The starting design was a 66-residue minibinder that laid two helices against a largely helical surface of its target, a DUF3800 domain-containing protein.

Target sequence: MTNCVYIFLDEGGNFDFSSKGTPYFVLTSVTMKRPFSTYTQIDEYKHDCLEYGLNTEYFHCAEDNAHVRKKVFGILGNALNHIKIDSLVVEKRKTEPALHDEKQFYPKMLGYLLRHVMERENGTHIDEIIVITDTIPIKRKRESVEKAIKHILKEMLPEDCRFKILHHASKSHYGLQIADYCNWAIFRKWQTGDTEYYDRIKPALSSEFDIFRTGTRYYY

Starting binder sequence: SILEMIAKQYKYLMELIELFFELTVRIISKIENGEDASGAIDDHKDTGRQIVEAYERLVELIKEAQ

Predicted complex (target, then binder):
Amino acid sequence: MTNCVYIFLDEGGNFDFSSKGTPYFVLTSVTMKRPFSTYTQIDEYKHDCLEYGLNTEYFHCAEDNAHVRKKVFGILGNALNHIKIDSLVVEKRKTEPALHDEKQFYPKMLGYLLRHVMERENGTHIDEIIVITDTIPIKRKRESVEKAIKHILKEMLPEDCRFKILHHASKSHYGLQIADYCNWAIFRKWQTGDTEYYDRIKPALSSEFDIFRTGTRYYY
Amino acid sequence: SILEMIAKQYKYLMELIELFFELTVRIISKIENGEDASGAIDDHKDTGRQIVEAYERLVELIKEAQ
Repeated sequence: MTNCVYIFLDEGGNFDFSSKGTPYFVLTSVTMKRPFSTYTQIDEYKHDCLEYGLNTEYFHCAEDNAHVRKKVFGILGNALNHIKIDSLVVEKRKTEPALHDEKQFYPKMLGYLLRHVMERENGTHIDEIIVITDTIPIKRKRESVEKAIKHILKEMLPEDCRFKILHHASKSHYGLQIADYCNWAIFRKWQTGDTEYYDRIKPALSSEFDIFRTGTRYYY
Repeated sequence: SILEMIAKQYKYLMELIELFFELTVRIISKIENGEDASGAIDDHKDTGRQIVEAYERLVELIKEAQ
């Protein structure tokens, strides 16, 4: 049996490194293997929403109402043994100014997250890794992100492990919508202290890494 | 079947009402603990709006069945 691992990525927070920006930036990976047991339940609920008279195209946690959030997190809560969640948390005011540019910041943080995910998978035989992110319309940014992912995967995977890096619309993958929900819950905890939704996914949270935890310097 | 649609919409409405009460309890708990309840209050208002919309749809389905 081929061991193919899927990694779905999402992020929360903005790239405004000032007091007007979000205090935190959170980058989350959701790791899954086929069969994606959560997909059936999410798809059934999406169609329930349409039959309730809602205009649900896809699940986007920040825009979804409390009933939708409760149901989607309930589905995730019943399937936690089928997913692994890893998160990198950045307190933005502790970030050195050389990184206060999205082009430098995002690929570097993504590299840290993926290195940690790959270290967790060390010792597991994997035939293929498929990394899926949301679409990135700006070609230069897409190539930079792809280069960063490729660098980590080539460094850490045996040569006989294949990988693909795909940039697909969130509506085409329930895995990206799951990553959005997981990231939103983690981001909400760090931003506001609200653990209501975080607690529902916490058992599947393999790591939650505050990258500047020990730093004492605030740059703004 | 229109009757199945009515039953399903009724279940949805009941779930929204249950959530509305859950949010009420959460708001009270946060206030008693000196915590910020603003997020729960926003969800409570939005759920109330959804209850009205879900009920209006239920009424339309019942009218269609007659």

None of these binders was made or assayed, and every structure and binding effect is a prediction.

The binder's first helix supplied most of the interface. Its K8, Q9 and Y12 gathered around target Y52, while L16 and L19 rested against target H67. Along the same helix, K8 formed salt bridges with target D48 and E51, E15 with target K71, E22 with target K70, and R26 with target E196. From the second helix, D43 paired with target R69, Q50 met target N65, and R57 reached the backbone of target E51 and Y52. Each design was compared with the best one so far, called the reference, which at the outset was the starting design.

The first design carried Y12→M, replacing a first-helix tyrosine that lay against target Y52 and H67. With this mutation, the complex was predicted to be less stable, and the reference stood. Methionine touched the same residues and also target L54, but binder K8 lost its packing against target D48 and its salt bridge to E51, and binder D43 lost its bridge to target R69. A flexible chain may have seated the binder less well than the flat tyrosine ring.

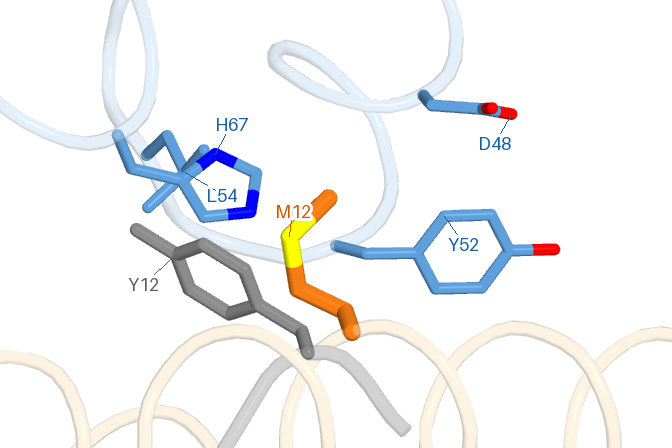
Y12→M, with the old side chain in gray, the new one in orange, and target D48, Y52, L54 and H67 in blue. Each close-up shows one of several predicted models, with close polar atoms joined by dashes; the text follows the consensus of the predictions, so the two can differ.

In the second helix, R57→K changed an arginine that hydrogen-bonded to the backbone of target E51 and Y52 and leaned on Y52 and G53. The mutation left the binder about as potent as the reference in predicted binding, and it was not kept. Lysine retained the bond to E51 and the packing against Y52, though the other contacts went, as did the hydrogen bond from binder Q50 to target N65. A long, positively charged donor apparently did enough here.

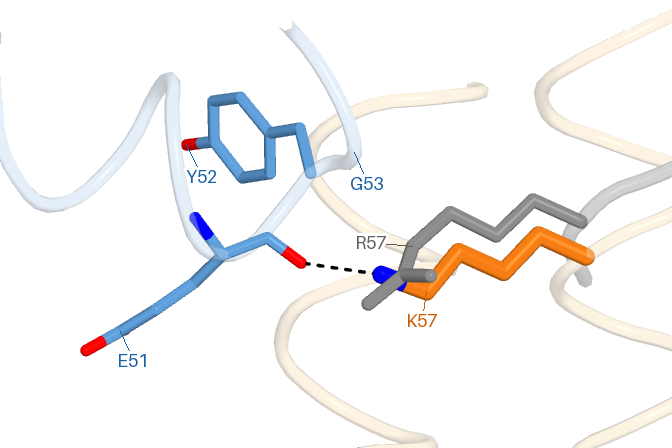
R57→K beside target E51, Y52 and G53.

Q50→L replaced the second-helix glutamine that both touched and hydrogen-bonded to N65, in a target loop. Computed affinity improved, and this design became the reference. Leucine gave up the hydrogen bond but stayed against N65. An exposed hydrogen bond often earns little because water serves either partner nearly as well, so a nonpolar side chain that favors a helix may have been the better bargain.

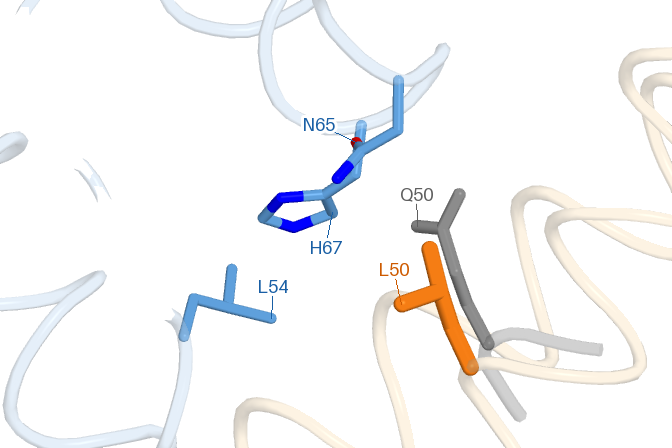
Q50→L with target L54, N65 and H67.

With L50 in place, Q9→R altered a first-helix glutamine that lay against target Y52 and hydrogen-bonded to its backbone. The change seemed to hurt predicted binding and was dropped. Arginine still touched Y52 but made no backbone bond. Binder K8 also lost its salt bridge to target D48, and binder R57 lost its bond to target E51 and its packing against Y52. Another bulky cation may have unsettled the positive side chains already serving this patch.

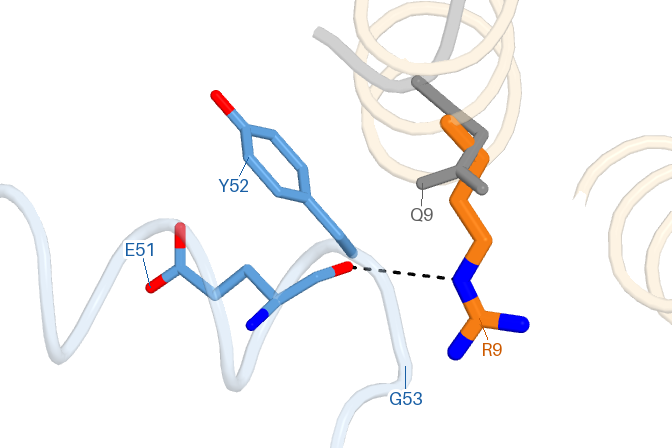
Q9→R near target E51, Y52 and G53.

D46→Q exchanged a second-helix aspartate that only grazed target N65. Binding was expected to stay level with the reference, so aspartate remained. The longer glutamine did settle against N65, but the added contact was perhaps too modest to repay the cost of ordering a flexible side chain.

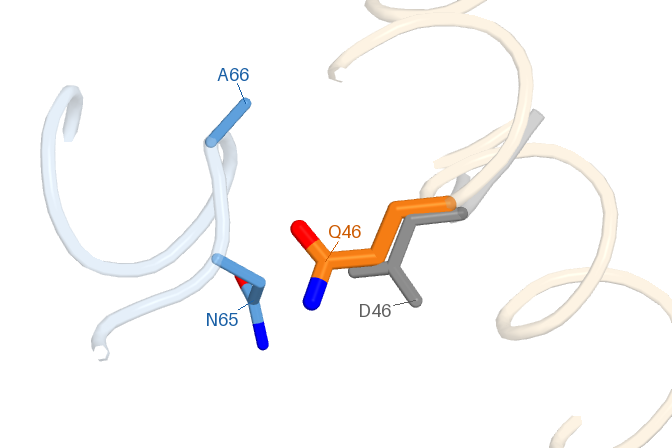
D46→Q next to target N65 and A66.

The next design combined Q9→L and L19→N in the first helix. Q9 had held the backbone of target Y52, and L19 had covered target A66 and H67. In the prediction, this looked like a far worse binder than the reference, and it was set aside. No reliable bound arrangement emerged, so the new contacts could not be read. Leucine cannot make glutamine's side-chain hydrogen bond, and asparagine is a polar, helix-disfavoring substitute for leucine, but the loss could not be assigned to either mutation alone.

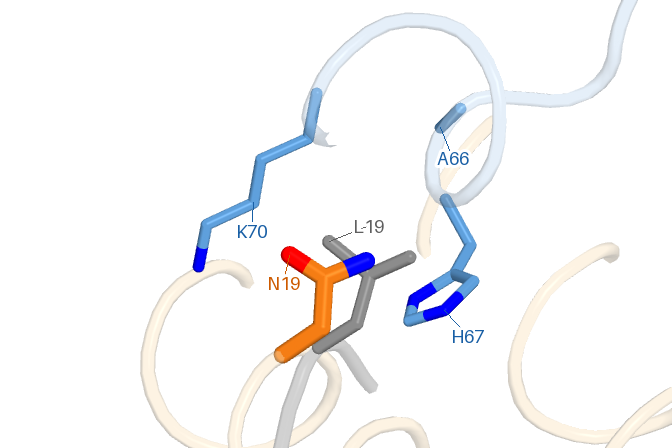
L19→N, one mutation of the pair, with target A66, H67 and K70.

Q9→F was paired with L50→Q, changing the glutamine bonded to target Y52 and returning the leucine on target N65 to its starting identity. Once the binder acquired both, the modelled complex was less stable, and neither was retained. Phenylalanine lay against Y52 without a hydrogen bond, and Q50 merely brushed target N65 and H67. Binder D43 lost its bridge to target R69, and binder R57 loosened from target E51 and Y52. Glutamine had already ranked below leucine at position 50, so the reversal probably contributed, leaving the share of phenylalanine uncertain.

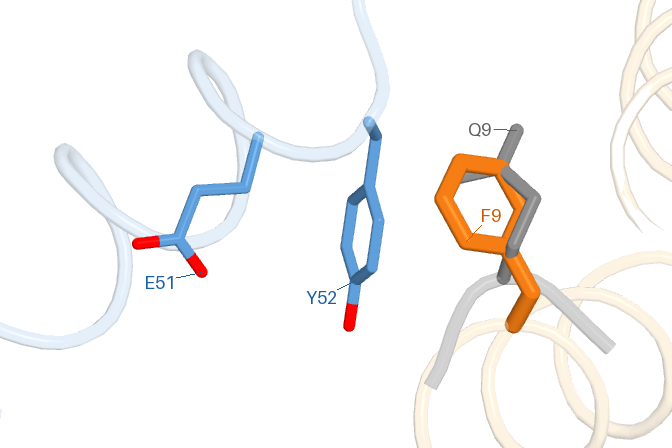
Q9→F, from the double mutant, beside target E51 and Y52.

K8→N and R57→T changed one residue in each helix. K8 had paired with target D48 and E51 and rested on D48 and Y52, while R57 had bonded to the E51 backbone and lain over Y52 and G53. Together the mutations rendered the binder less potent in predicted binding, and the reference was unchanged. Both new side chains scarcely reached Y52. This acidic part of the target probably rewards length and positive charge, although the two effects were not separated.

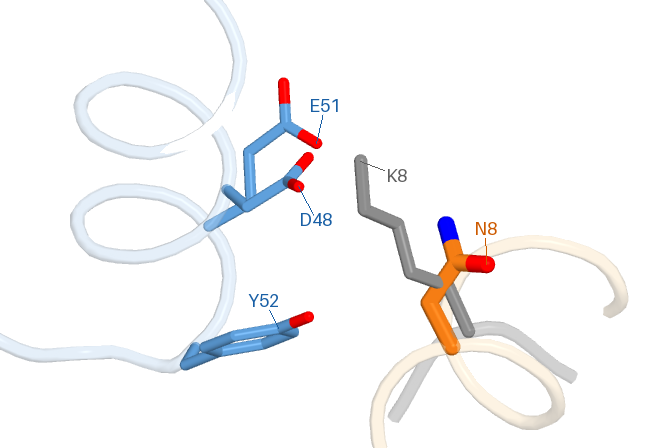
K8→N with target D48, E51 and Y52.

Y12→W put a larger ring where the binder's tyrosine met target Y52 and H67. Predicted affinity weakened, and tyrosine stayed. Like methionine, tryptophan kept those partners and added target L54, yet binder K8 lost its bridge to target D48 and binder R57 no longer lay against Y52. Both replacements thus gained a local contact while costing others, which suggested that the particular shape of tyrosine suited the surrounding interface.

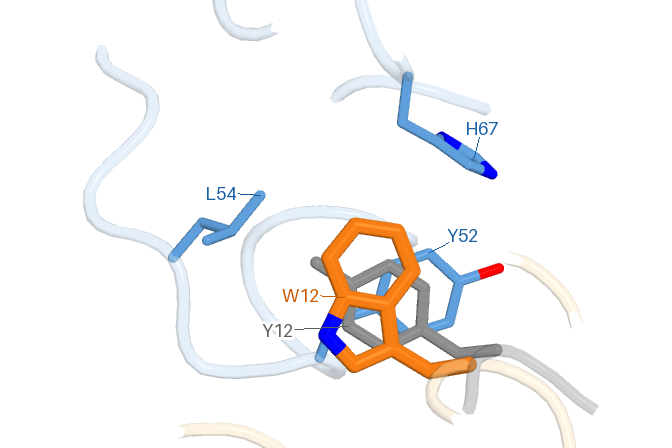
Y12→W among target Y52, L54 and H67.

I31→K replaced an isoleucine, late in the first helix, that had no lasting contact with the target. The mutation seemed to help computed binding, and the design, now carrying K31 and L50, became the reference. Lysine made no lasting contact either, so the interface did not explain the gain. An effect on the binder's own helix or overall charge was possible.

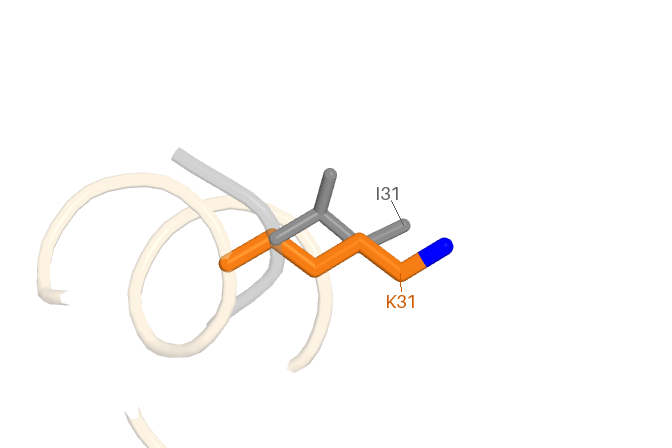
I31→K, with no target residue near enough to be drawn.

On this background, D46→Q again replaced the aspartate at the fringe of target N65. Binding was expected neither to rise nor to fall appreciably, and the mutation was left out. Glutamine once more made fuller contact with N65, apparently to little effect.

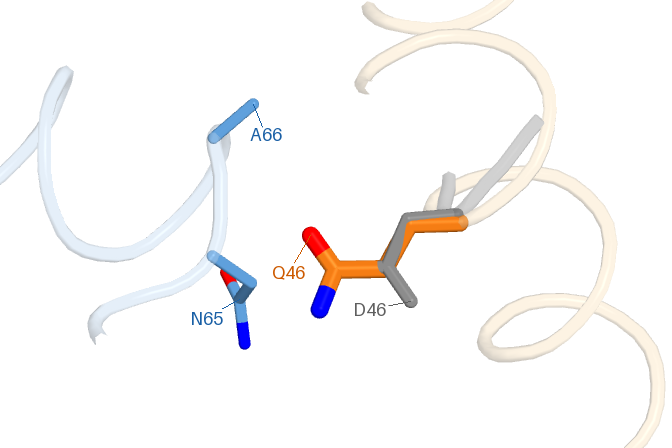
D46→Q shown with target N65 and A66.

R26→K and G39→D came together. In the first helix, R26 had touched and paired with target E196 while lying close to the like-charged target R200; in the second, G39 had hardly met target R188. The variant was predicted to be a better binder, and it became the reference with both mutations. K26 kept the salt bridge to E196 without the close approach to R200, and D39 formed a new bridge to R188. Reduced repulsion, the added charge pair and the removal of a flexible glycine from a helix could each have helped, but no design isolated them.

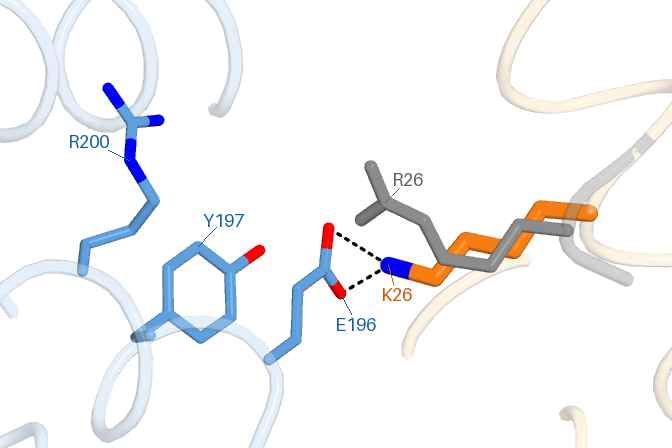
R26→K, one of the paired mutations, with target E196, Y197 and R200.

D46→Q was then applied to the new reference, where the aspartate still only skimmed target N65. The complex was computed to be about as stable as before, and D46 was retained. Glutamine rested on N65, while binder Q9 lost its packing against target Y52. The same outcome on three backgrounds suggested that this contact with N65 was worth little.

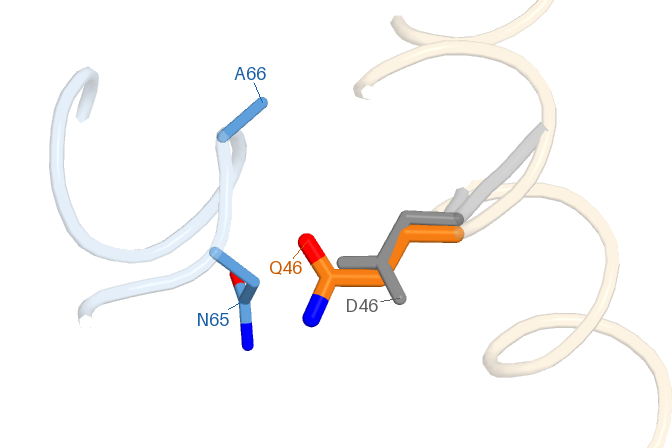
D46→Q alongside target N65 and A66.

M14→L in the first helix and D42→E in the second altered residues with no consistent target partner. The pair left the binder roughly equal to the reference in predicted potency and was not carried forward. Neither new residue engaged the target, and such conservative exchanges presumably left the helices much as they were.

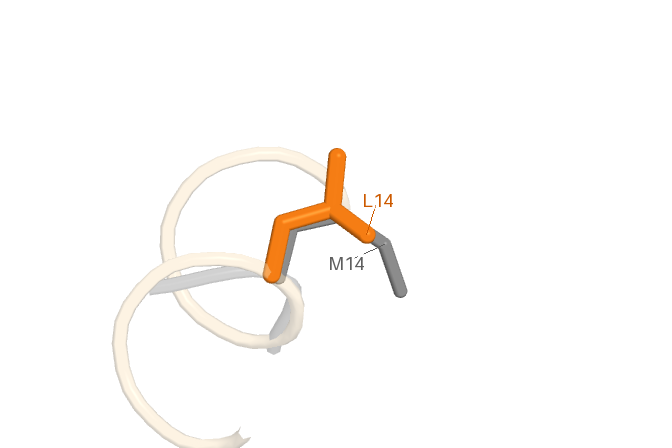
M14→L, with no target residue within drawing range.

E15→W replaced a first-helix glutamate that hydrogen-bonded to target H67 and formed a salt bridge with target K71. Modelled affinity weakened greatly, and the mutation was rejected. Tryptophan lay against target K70 and K71 but reproduced neither polar interaction. Binder K8 also lost its packing against target D48, and binder D43 its bridge to target R69. A bulky neutral ring was probably a poor substitute for a carboxylate facing these lysines.

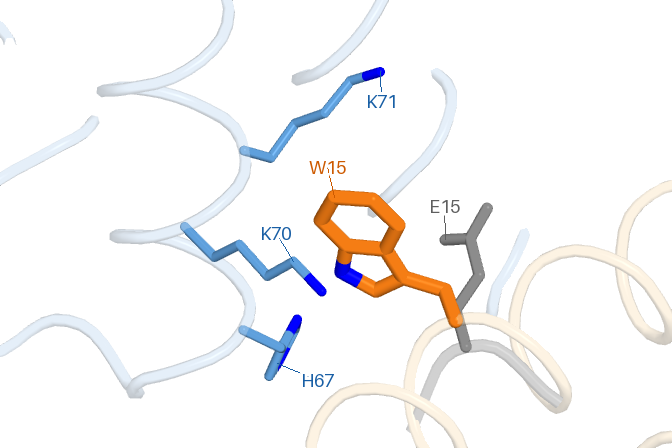
E15→W with target H67, K70 and K71.

D43→P changed the second-helix aspartate that sat against target A66 and paired with target R69. It seemed to hurt predicted binding severely, and the reference held. Proline made only glancing contact with A66 and could not pair with R69. Farther away, binder Q9 lost its packing against target Y52, and binder R57 its bond to that residue's backbone. Because proline lacks the amide hydrogen a helix needs, distortion may have compounded the loss of charge.

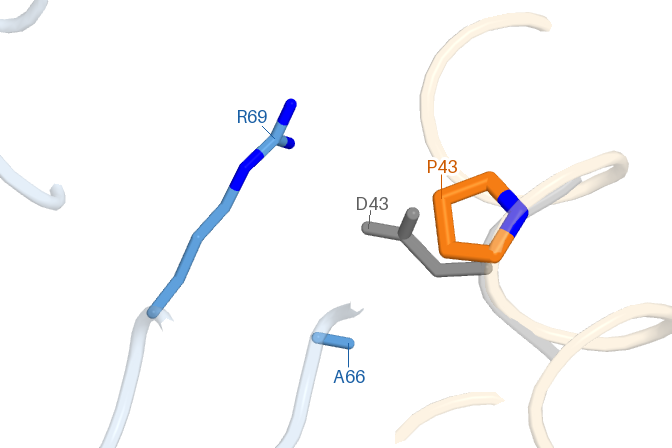
D43→P beside target A66 and R69.

The best design overall carried R26→K, I31→K, G39→D and Q50→L. It ranked far above the starting design in predicted binding, and its interface was modelled with confidence.

Final binder sequence: SILEMIAKQYKYLMELIELFFELTVKIISKKENGEDASDAIDDHKDTGRLIVEAYERLVELIKEAQ

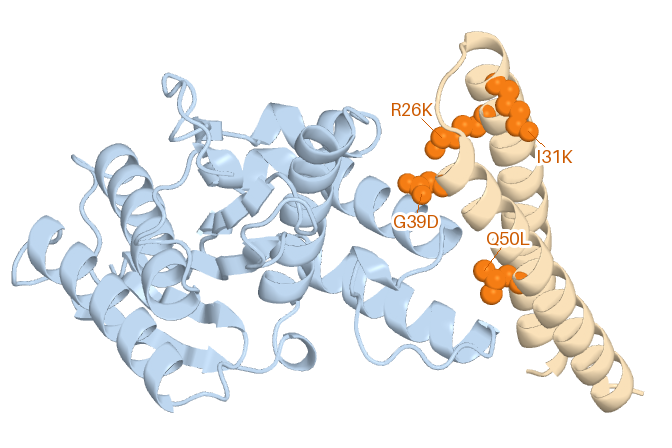
The whole final complex, with the target in pale blue, the binder in pale orange, and the side chains that differ from the start as orange spheres.

Taken together, the predictions favored a binder that packed around target Y52 and H67 and matched the charges on either side. Near Y52 and its acidic neighbors D48 and E51, that meant long cations at binder positions 8 and 57, with arginine or lysine serving at 57, a hydrogen-bonding glutamine at 9, and tyrosine at 12. Binder L16 and L19 covered the H67 region, though neither was varied alone, and leucine was preferred to glutamine at 50, against target N65.

The target's basic residues were best met by acids, with binder E15, E22, D39 and D43 facing target K71, K70, R188 and R69, respectively. Lysine at binder position 26, opposite target E196, was favored in company with D39, and lysine at 31 was favored without a steady contact. The predictions argued against proline at 43, a bulky neutral ring in place of E15, shortening the cations at 8 and 57 together, and swapping the polar and nonpolar characters of positions 9 and 19. Extra contact from positions 12 or 46 brought no predicted gain, and the better designs were those that preserved the salt bridges spanning the site.